Q: The target is a Gcp-like domain-containing protein from Pelagibacter: MTNLVIDAASDKIFFSIIKDSKSYTTEHSNSRENFDKLVKLLNKFLSEKDTNINQIKKIYINRGPGKFSSLRTSISIAKALSLANRIELVGFTSMDIKNINDYKKLIELDNEDKLTKDLINPVYSS

The starting nanobody is: EVQLLESGGGEVQPGGSLRLSCAASGFSVSISILSWYRQAPGKQREWVSEIVNPSFIHYAESVKGRFTISRDNAKNTLYLQMSSLRAEDTAVYYCAKFFIDPGMHETMHWGQGTLVTVKP

The predicted pose of the binder on its target:
């Protein structure tokens, strides 16, 4: 069972794959260029981990807090992937994890029904 | 073939209202990510609103509370109801469809645009 994390709420863009209680995380600078090619970067990450998008069972998407442009873009991409591949989309916030090395905690929170599965809306920085 | 055709633009006084329509063909609006964008003279195209399903709708801060995005699945049409219009809302308005194929290639399909002019 393989799950994908998309987290663009902070000063970096993170992708993570969670498989068999292990996580594999990559980071990119939070720049306009990287947001313009975010799907291409994600596809490269999946390929480097020998993972096809059709193997992904759930996408965990960070709702924020964060910059409007970063959250709108990443959430829209997560939704498009979810629609195109019938992947379950699950929202979390930065308060649900202590740091990027703790993405595996999302599985526990999801199993405990502590994460948002409907109406995934961004939480913007004030 | 994916096609998007905007209509409903025109001239309006400040504080007035218009409803824009975007007739879609070649796909179903009910299962699509659809957006409105606008481009004012001399400016870059900017995002206005997005709808994924009936219960997930976003607005740019500059239009929140004044614009309402919706769709009619039976007519395969996207709408933007605009009210309390201001001079800064003058722009060509575009509807757009966002899509990512199984090969992980993103595509944006655009309509031709409809002009909204709010008189000073």

A: All structures and binding changes described here are a computational model's predictions, not observations.

Q: What does p.His58Ser + p.Glu106Tyr do to the nanobody?

A: It is predicted to weaken binding. Originally, binder His58 in CDR2 grazes target Arg72 and Pro122, while Glu106 in CDR3 rests against target Val39. The mutant cannot be placed reliably, so neither change can be singled out. The start remains the running best.

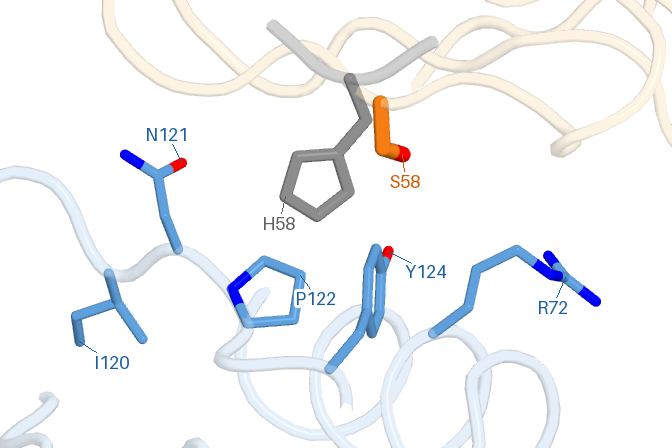
The p.His58Ser site with target Arg72, Pro122 and Tyr124, showing the old side chain in gray, the new in orange and target residues in blue. Dashes in these pictures mark polar contacts in a single prediction; the text counts only contacts that most of the models share.

Q: What about p.Ile100Tyr + p.Gly103Thr?

A: This mutant is much less likely to bind, by the model. In CDR3, Ile100 lies against a hydrophobic patch of target Val39, Ile77, Ala80 and Leu81, and Gly103 skims target Asn43. Larger side chains may crowd these helices, but their placement is uncertain.

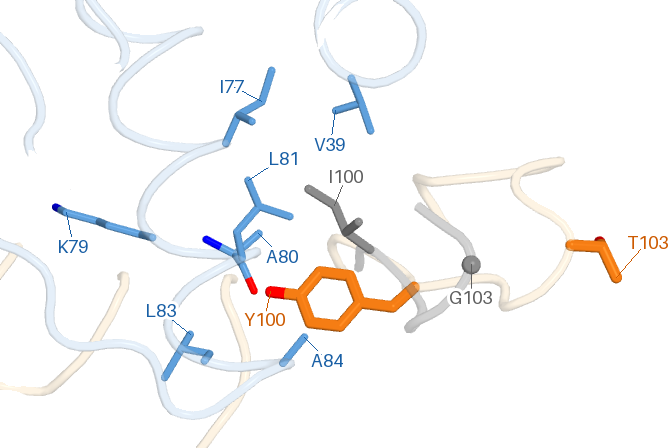
The p.Ile100Tyr + p.Gly103Thr mutant overlaid on the earlier pose, with target Val39, Ile77, Ala80 and Leu81.

Q: And p.Met104Leu?

A: The predicted effect is negative. Met104 in CDR3 reaches target Val39, Leu42, Asn43, Ile53 and Leu81. Leucine is also hydrophobic, but shorter and branched, so it may fit less well than flexible methionine. No dependable structure shows its contacts.

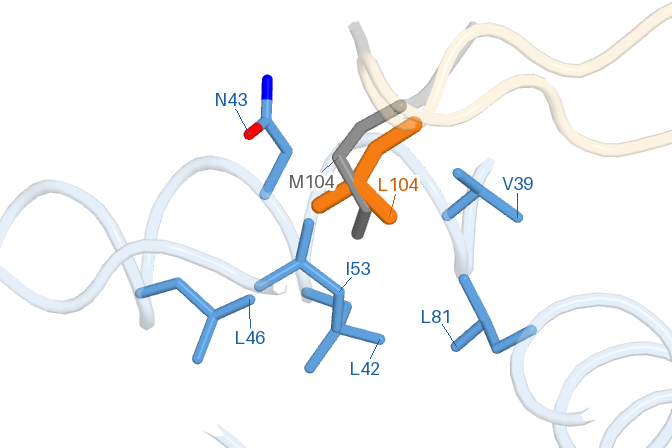
The p.Met104Leu site with target Val39, Leu42, Ile53 and Leu81.

Q: How does p.Ile33Val + p.Phe56Lys fare?

A: It is a far poorer predicted binder. Ile33 in CDR1 contacts target Lys79, Ala80 and Leu83, and Phe56 in CDR2 meets target Lys79 and Ile120. The new arrangement is unresolved. Valine offers less packing surface and lysine could repel target Lys79, so either may contribute.

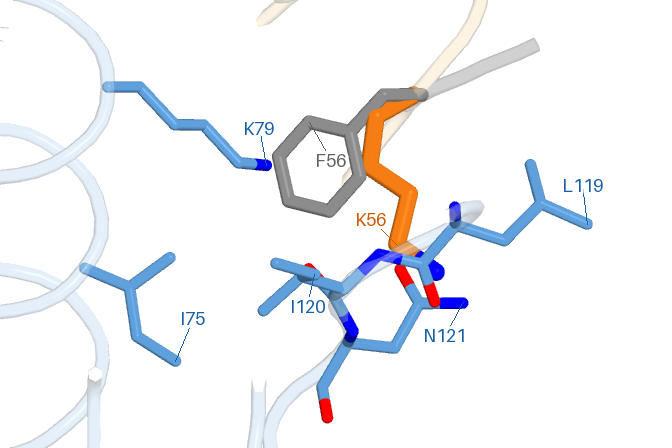
The p.Phe56Lys change overlaid on the earlier pose, with target Ile75, Lys79 and Ile120.

Q: What happens with p.Ile100Tyr alone?

A: It is predicted to weaken binding greatly, even without the change at binder position 103. Tyrosine's contacts are uncertain, but its bulky ring and polar hydroxyl probably suit isoleucine's hydrophobic patch poorly.

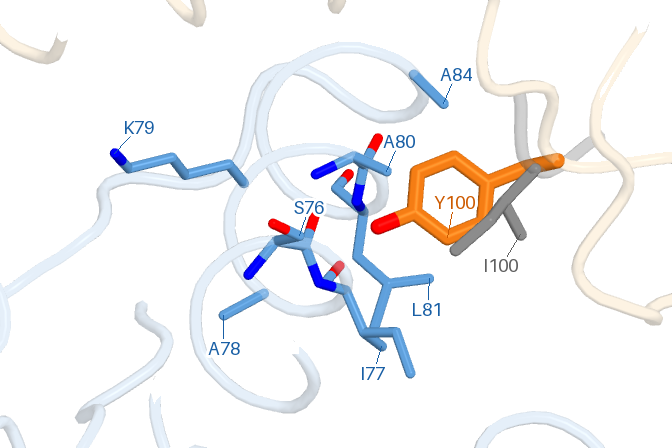
The p.Ile100Tyr change overlaid on the earlier pose, with target Ile77, Ala80 and Leu81.

Q: And p.Ile100Val + p.Gly103Leu?

A: The model makes this mutant less likely to bind, and gives it no trustworthy pose. Valine may underfill the patch that tyrosine seems to crowd. Alternatively, replacing the glycine near target Asn43 may restrict the binder's loop.

Q: Is the size of that drop the same as with tyrosine?

A: No, it is smaller.

Q: Stepping back to the mutant that comes just before that pair, what does p.Pro102Trp do?

A: The predicted effect is strongly negative. Pro102 in CDR3 only brushes target Ile53, and the mutant has no reliable placement, so contacts do not explain the drop. Proline may shape the loop, or tryptophan may be too large.

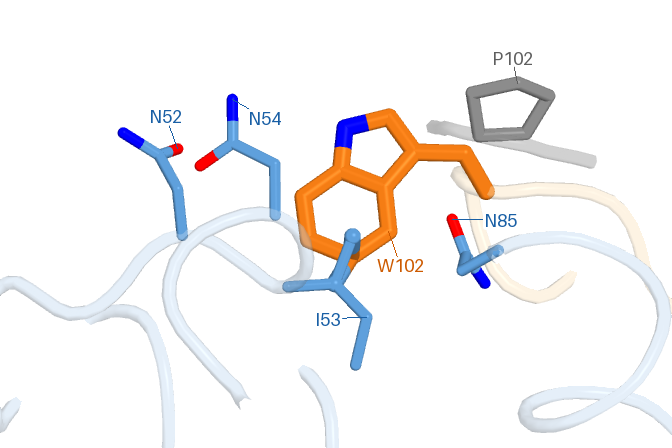
The p.Pro102Trp site with target Asn52, Ile53, Asn54 and Asn85.

Q: Where does p.Ile100Val + p.Gly103Leu then leave the running best?

A: As a poorer predicted binder, it is set aside. The start still leads, with its Ile100 against the hydrophobic patch.

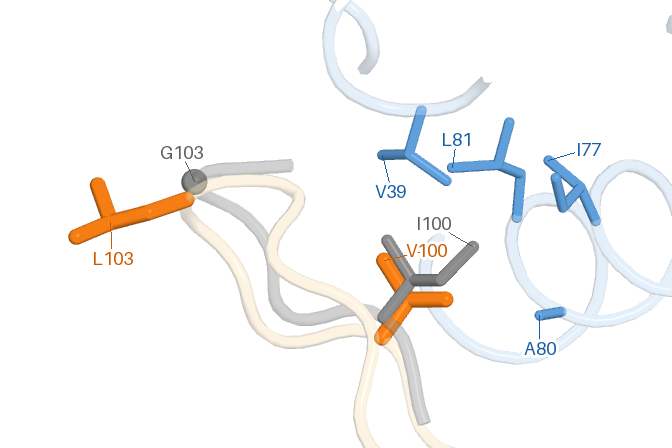
The p.Ile100Val + p.Gly103Leu mutant with target Val39, Ile77, Ala80 and Leu81.

Q: What about p.Asn53Asp?

A: It is predicted to strengthen binding greatly and becomes the running best. Asn53 in CDR2 has no stable partner, whereas aspartate forms a salt bridge with target Lys79 and touches Leu119. Adding a complementary charge at nearly the same size likely explains the gain. Binder Phe56 also picks up target Arg72 and Ser76, while binder Ile33 and Ile100 lose some packing.

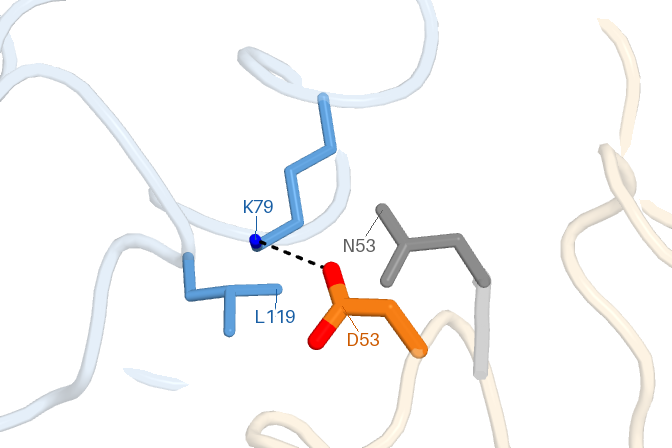
The p.Asn53Asp site with target Lys79 and Leu119.

Q: And p.Asp53Thr?

A: This is a much poorer predicted binder. Threonine only grazes target Lys79, losing the salt bridge and the Leu119 contact. Neutral asparagine and threonine both trail aspartate, which suggests that charge matters here.

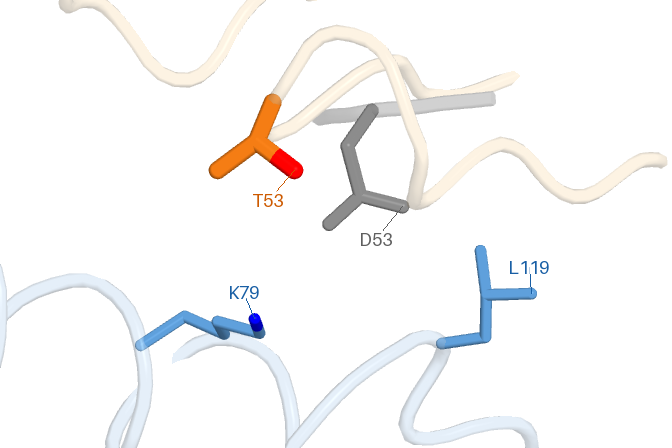
The p.Asp53Thr site with target Lys79 and Leu119.

Q: How does p.Phe56Tyr + p.Gly103Asn compare?

A: Its predicted effect is negative. Binder Phe56 lies against target Arg72, Ile75, Ser76, Lys79 and Pro122. Tyrosine keeps the Ile75 and Pro122 packing and hydrogen-bonds to the target backbone at Leu71 and Arg72. Binder Asn103, like glycine, just skims target Asn43. Either reduced packing or lost loop flexibility could be responsible.

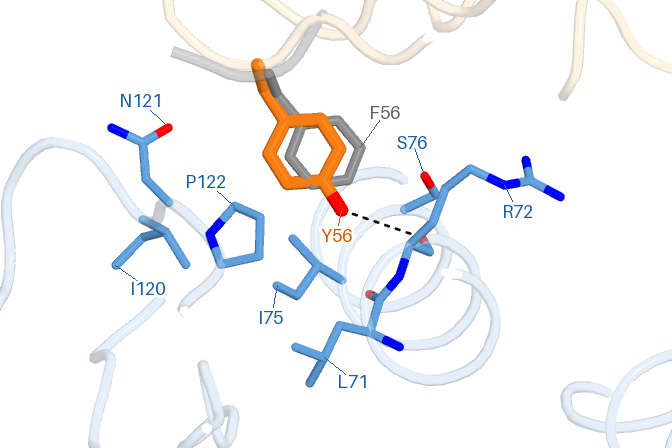
The p.Phe56Tyr site with target Leu71, Arg72, Ile75 and Pro122.

Q: What does p.Phe99Val + p.Glu106Leu do?

A: It is predicted to weaken binding. In CDR3, position 99 loses its faint touch on target Ala84, while Leu106 keeps target Val39 and adds Phe35. Binder Phe56 loses target Ser76. The added hydrophobic contact is apparently not enough, and the cause remains unclear.

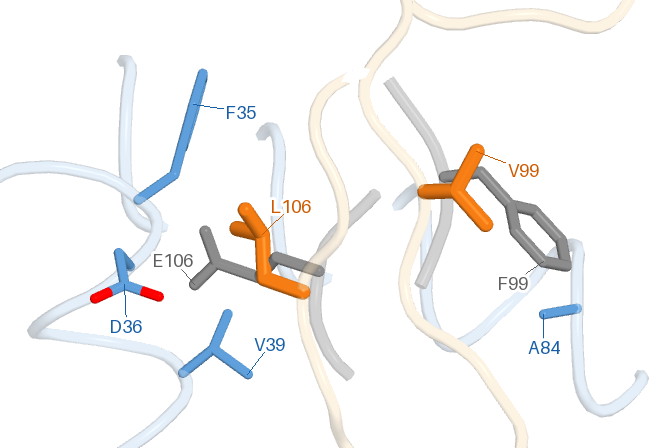
The p.Phe99Val + p.Glu106Leu mutant with target Phe35, Asp36, Val39 and Ala84.

Q: And p.Gly103His + p.Met104His?

A: Binding is far less likely, by the model. Binder Gly103 contributes little direct contact, but Met104 nestles among mostly hydrophobic target residues, where a rigid, polar ring may fit badly. Without a credible pose, the two effects cannot be separated.

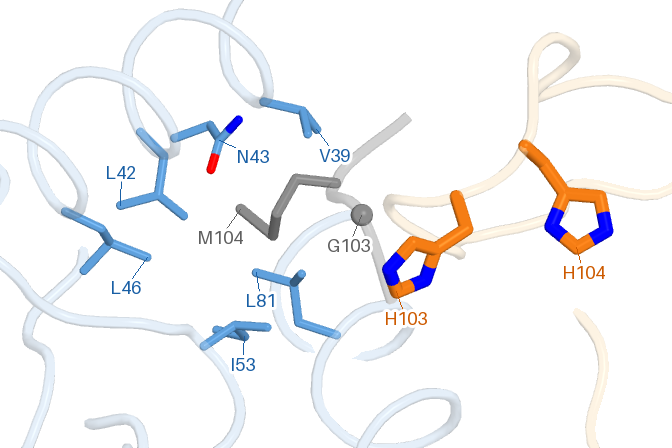
The p.Gly103His + p.Met104His mutant overlaid on the earlier pose, with target Val39, Leu42, Asn43 and Leu81.

Q: What about p.His58Phe + p.Asp101Thr?

A: It is a better predicted binder, and both changes join Asp53 in the running best. Binder Phe58 keeps histidine's contacts with target Phe68 and Arg72, but gives up its packing and hydrogen bond with Tyr124. Position 101 in CDR3 has no stable partner before or after. Binder Ile33 and Ile100 regain some packing, while Phe56 loses some. A less polar ring may suit target Phe68, but the contacts do not clearly explain the gain.

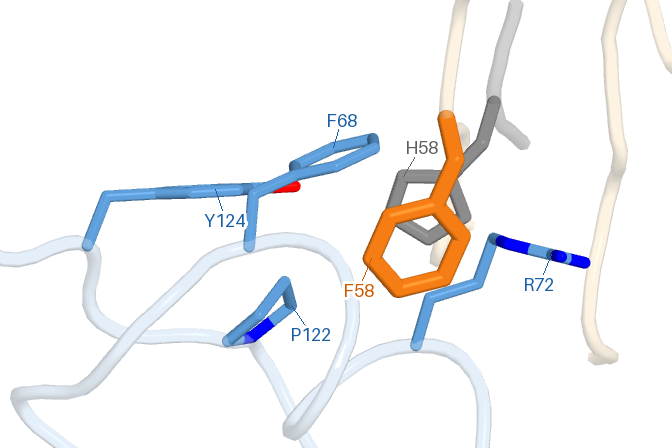
The p.His58Phe site with target Phe68, Arg72, Pro122 and Tyr124.

Q: How does p.Phe56Tyr + p.Phe99Ser fare?

A: The predicted effect is positive, making this the running best. Binder Phe56 by now contacts only target Ile75. Tyrosine adds target Arg63 and the loop from Leu119 to Pro122, hydrogen-bonding to the Ile120 backbone. Binder Ser99 brushes target Ala80, where phenylalanine has no steady contact. The loop contacts plausibly help, but tyrosine also appears in a poorer mutant, so its value may depend on the accompanying changes.

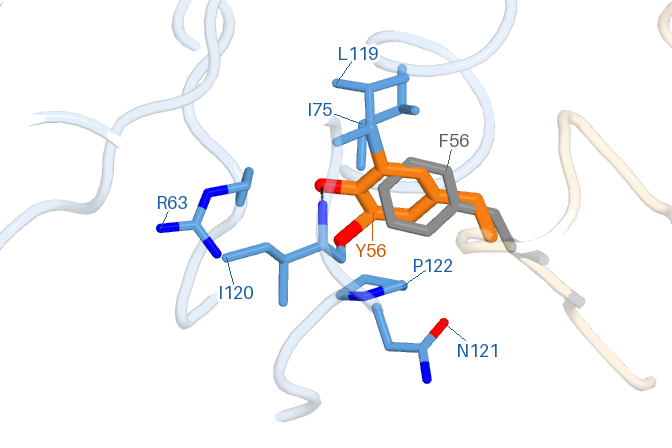
The p.Phe56Tyr site with target Arg63, Ile75 and Leu119 to Pro122.

Q: And p.Glu106Asp?

A: It is predicted to weaken binding. Binder Glu106 rests on target Val39, whereas the shorter aspartate only grazes target Asp36, a like charge. The pose shifts, adding some contacts but separating binder Tyr56 from target Arg63 and binder Phe58 from target Phe68. Reach may matter here, since the charge is unchanged.

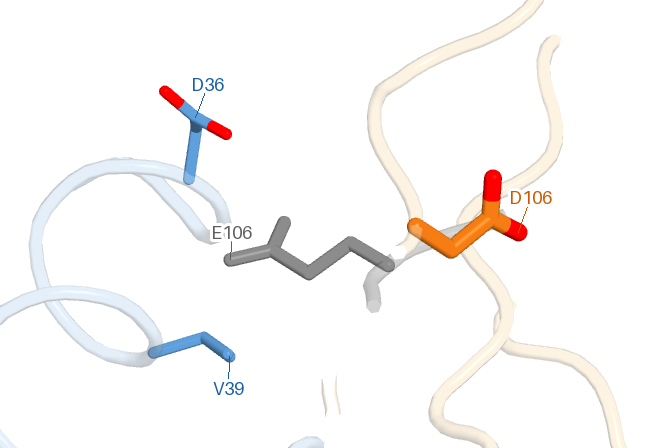
The p.Glu106Asp site with target Asp36 and Val39.

Q: Which design is best overall?

A: The one carrying p.Asn53Asp + p.Phe56Tyr + p.His58Phe + p.Phe99Ser + p.Asp101Thr, a far better predicted binder than the start: EVQLLESGGGEVQPGGSLRLSCAASGFSVSISILSWYRQAPGKQREWVSEIVDPSYIFYAESVKGRFTISRDNAKNTLYLQMSSLRAEDTAVYYCAKFSITPGMHETMHWGQGTLVTVKP

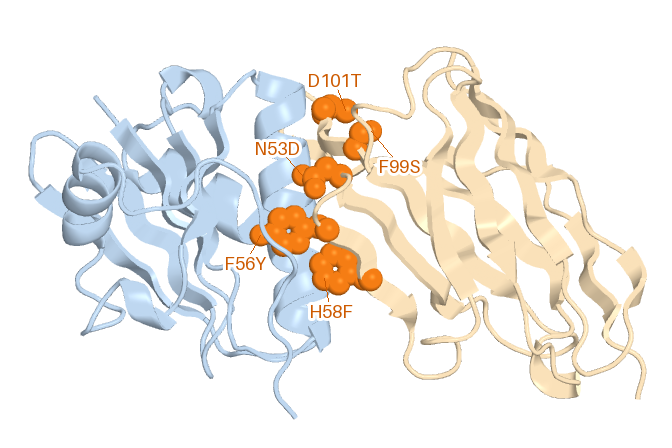
The whole final complex, with the target pale blue, the binder pale orange and side chains that differ from the start as orange spheres.

Q: What does this target want from a binder?

A: The predictions most clearly favor a negative charge at binder position 53, facing target Lys79. They also favor aromatic rings at binder positions 56 and 58, against target Ile75 and the nearby loops, although tyrosine and phenylalanine each arrive with a second change. Binder Ile33, Phe98, Ile100 and Met104 supply hydrophobic packing on the helices, with Glu106 reaching target Val39. Binder Trp47 covers target Phe68, and binder Glu50 pairs with target Arg72 and Ser76.

The predictions argue against neutral residues at binder position 53, tyrosine at 100, tryptophan at 102, leucine at 104 and aspartate at 106. Every mutant replacing binder Gly103 also fares worse, as does the one with Lys56, though neither kind of change appears alone.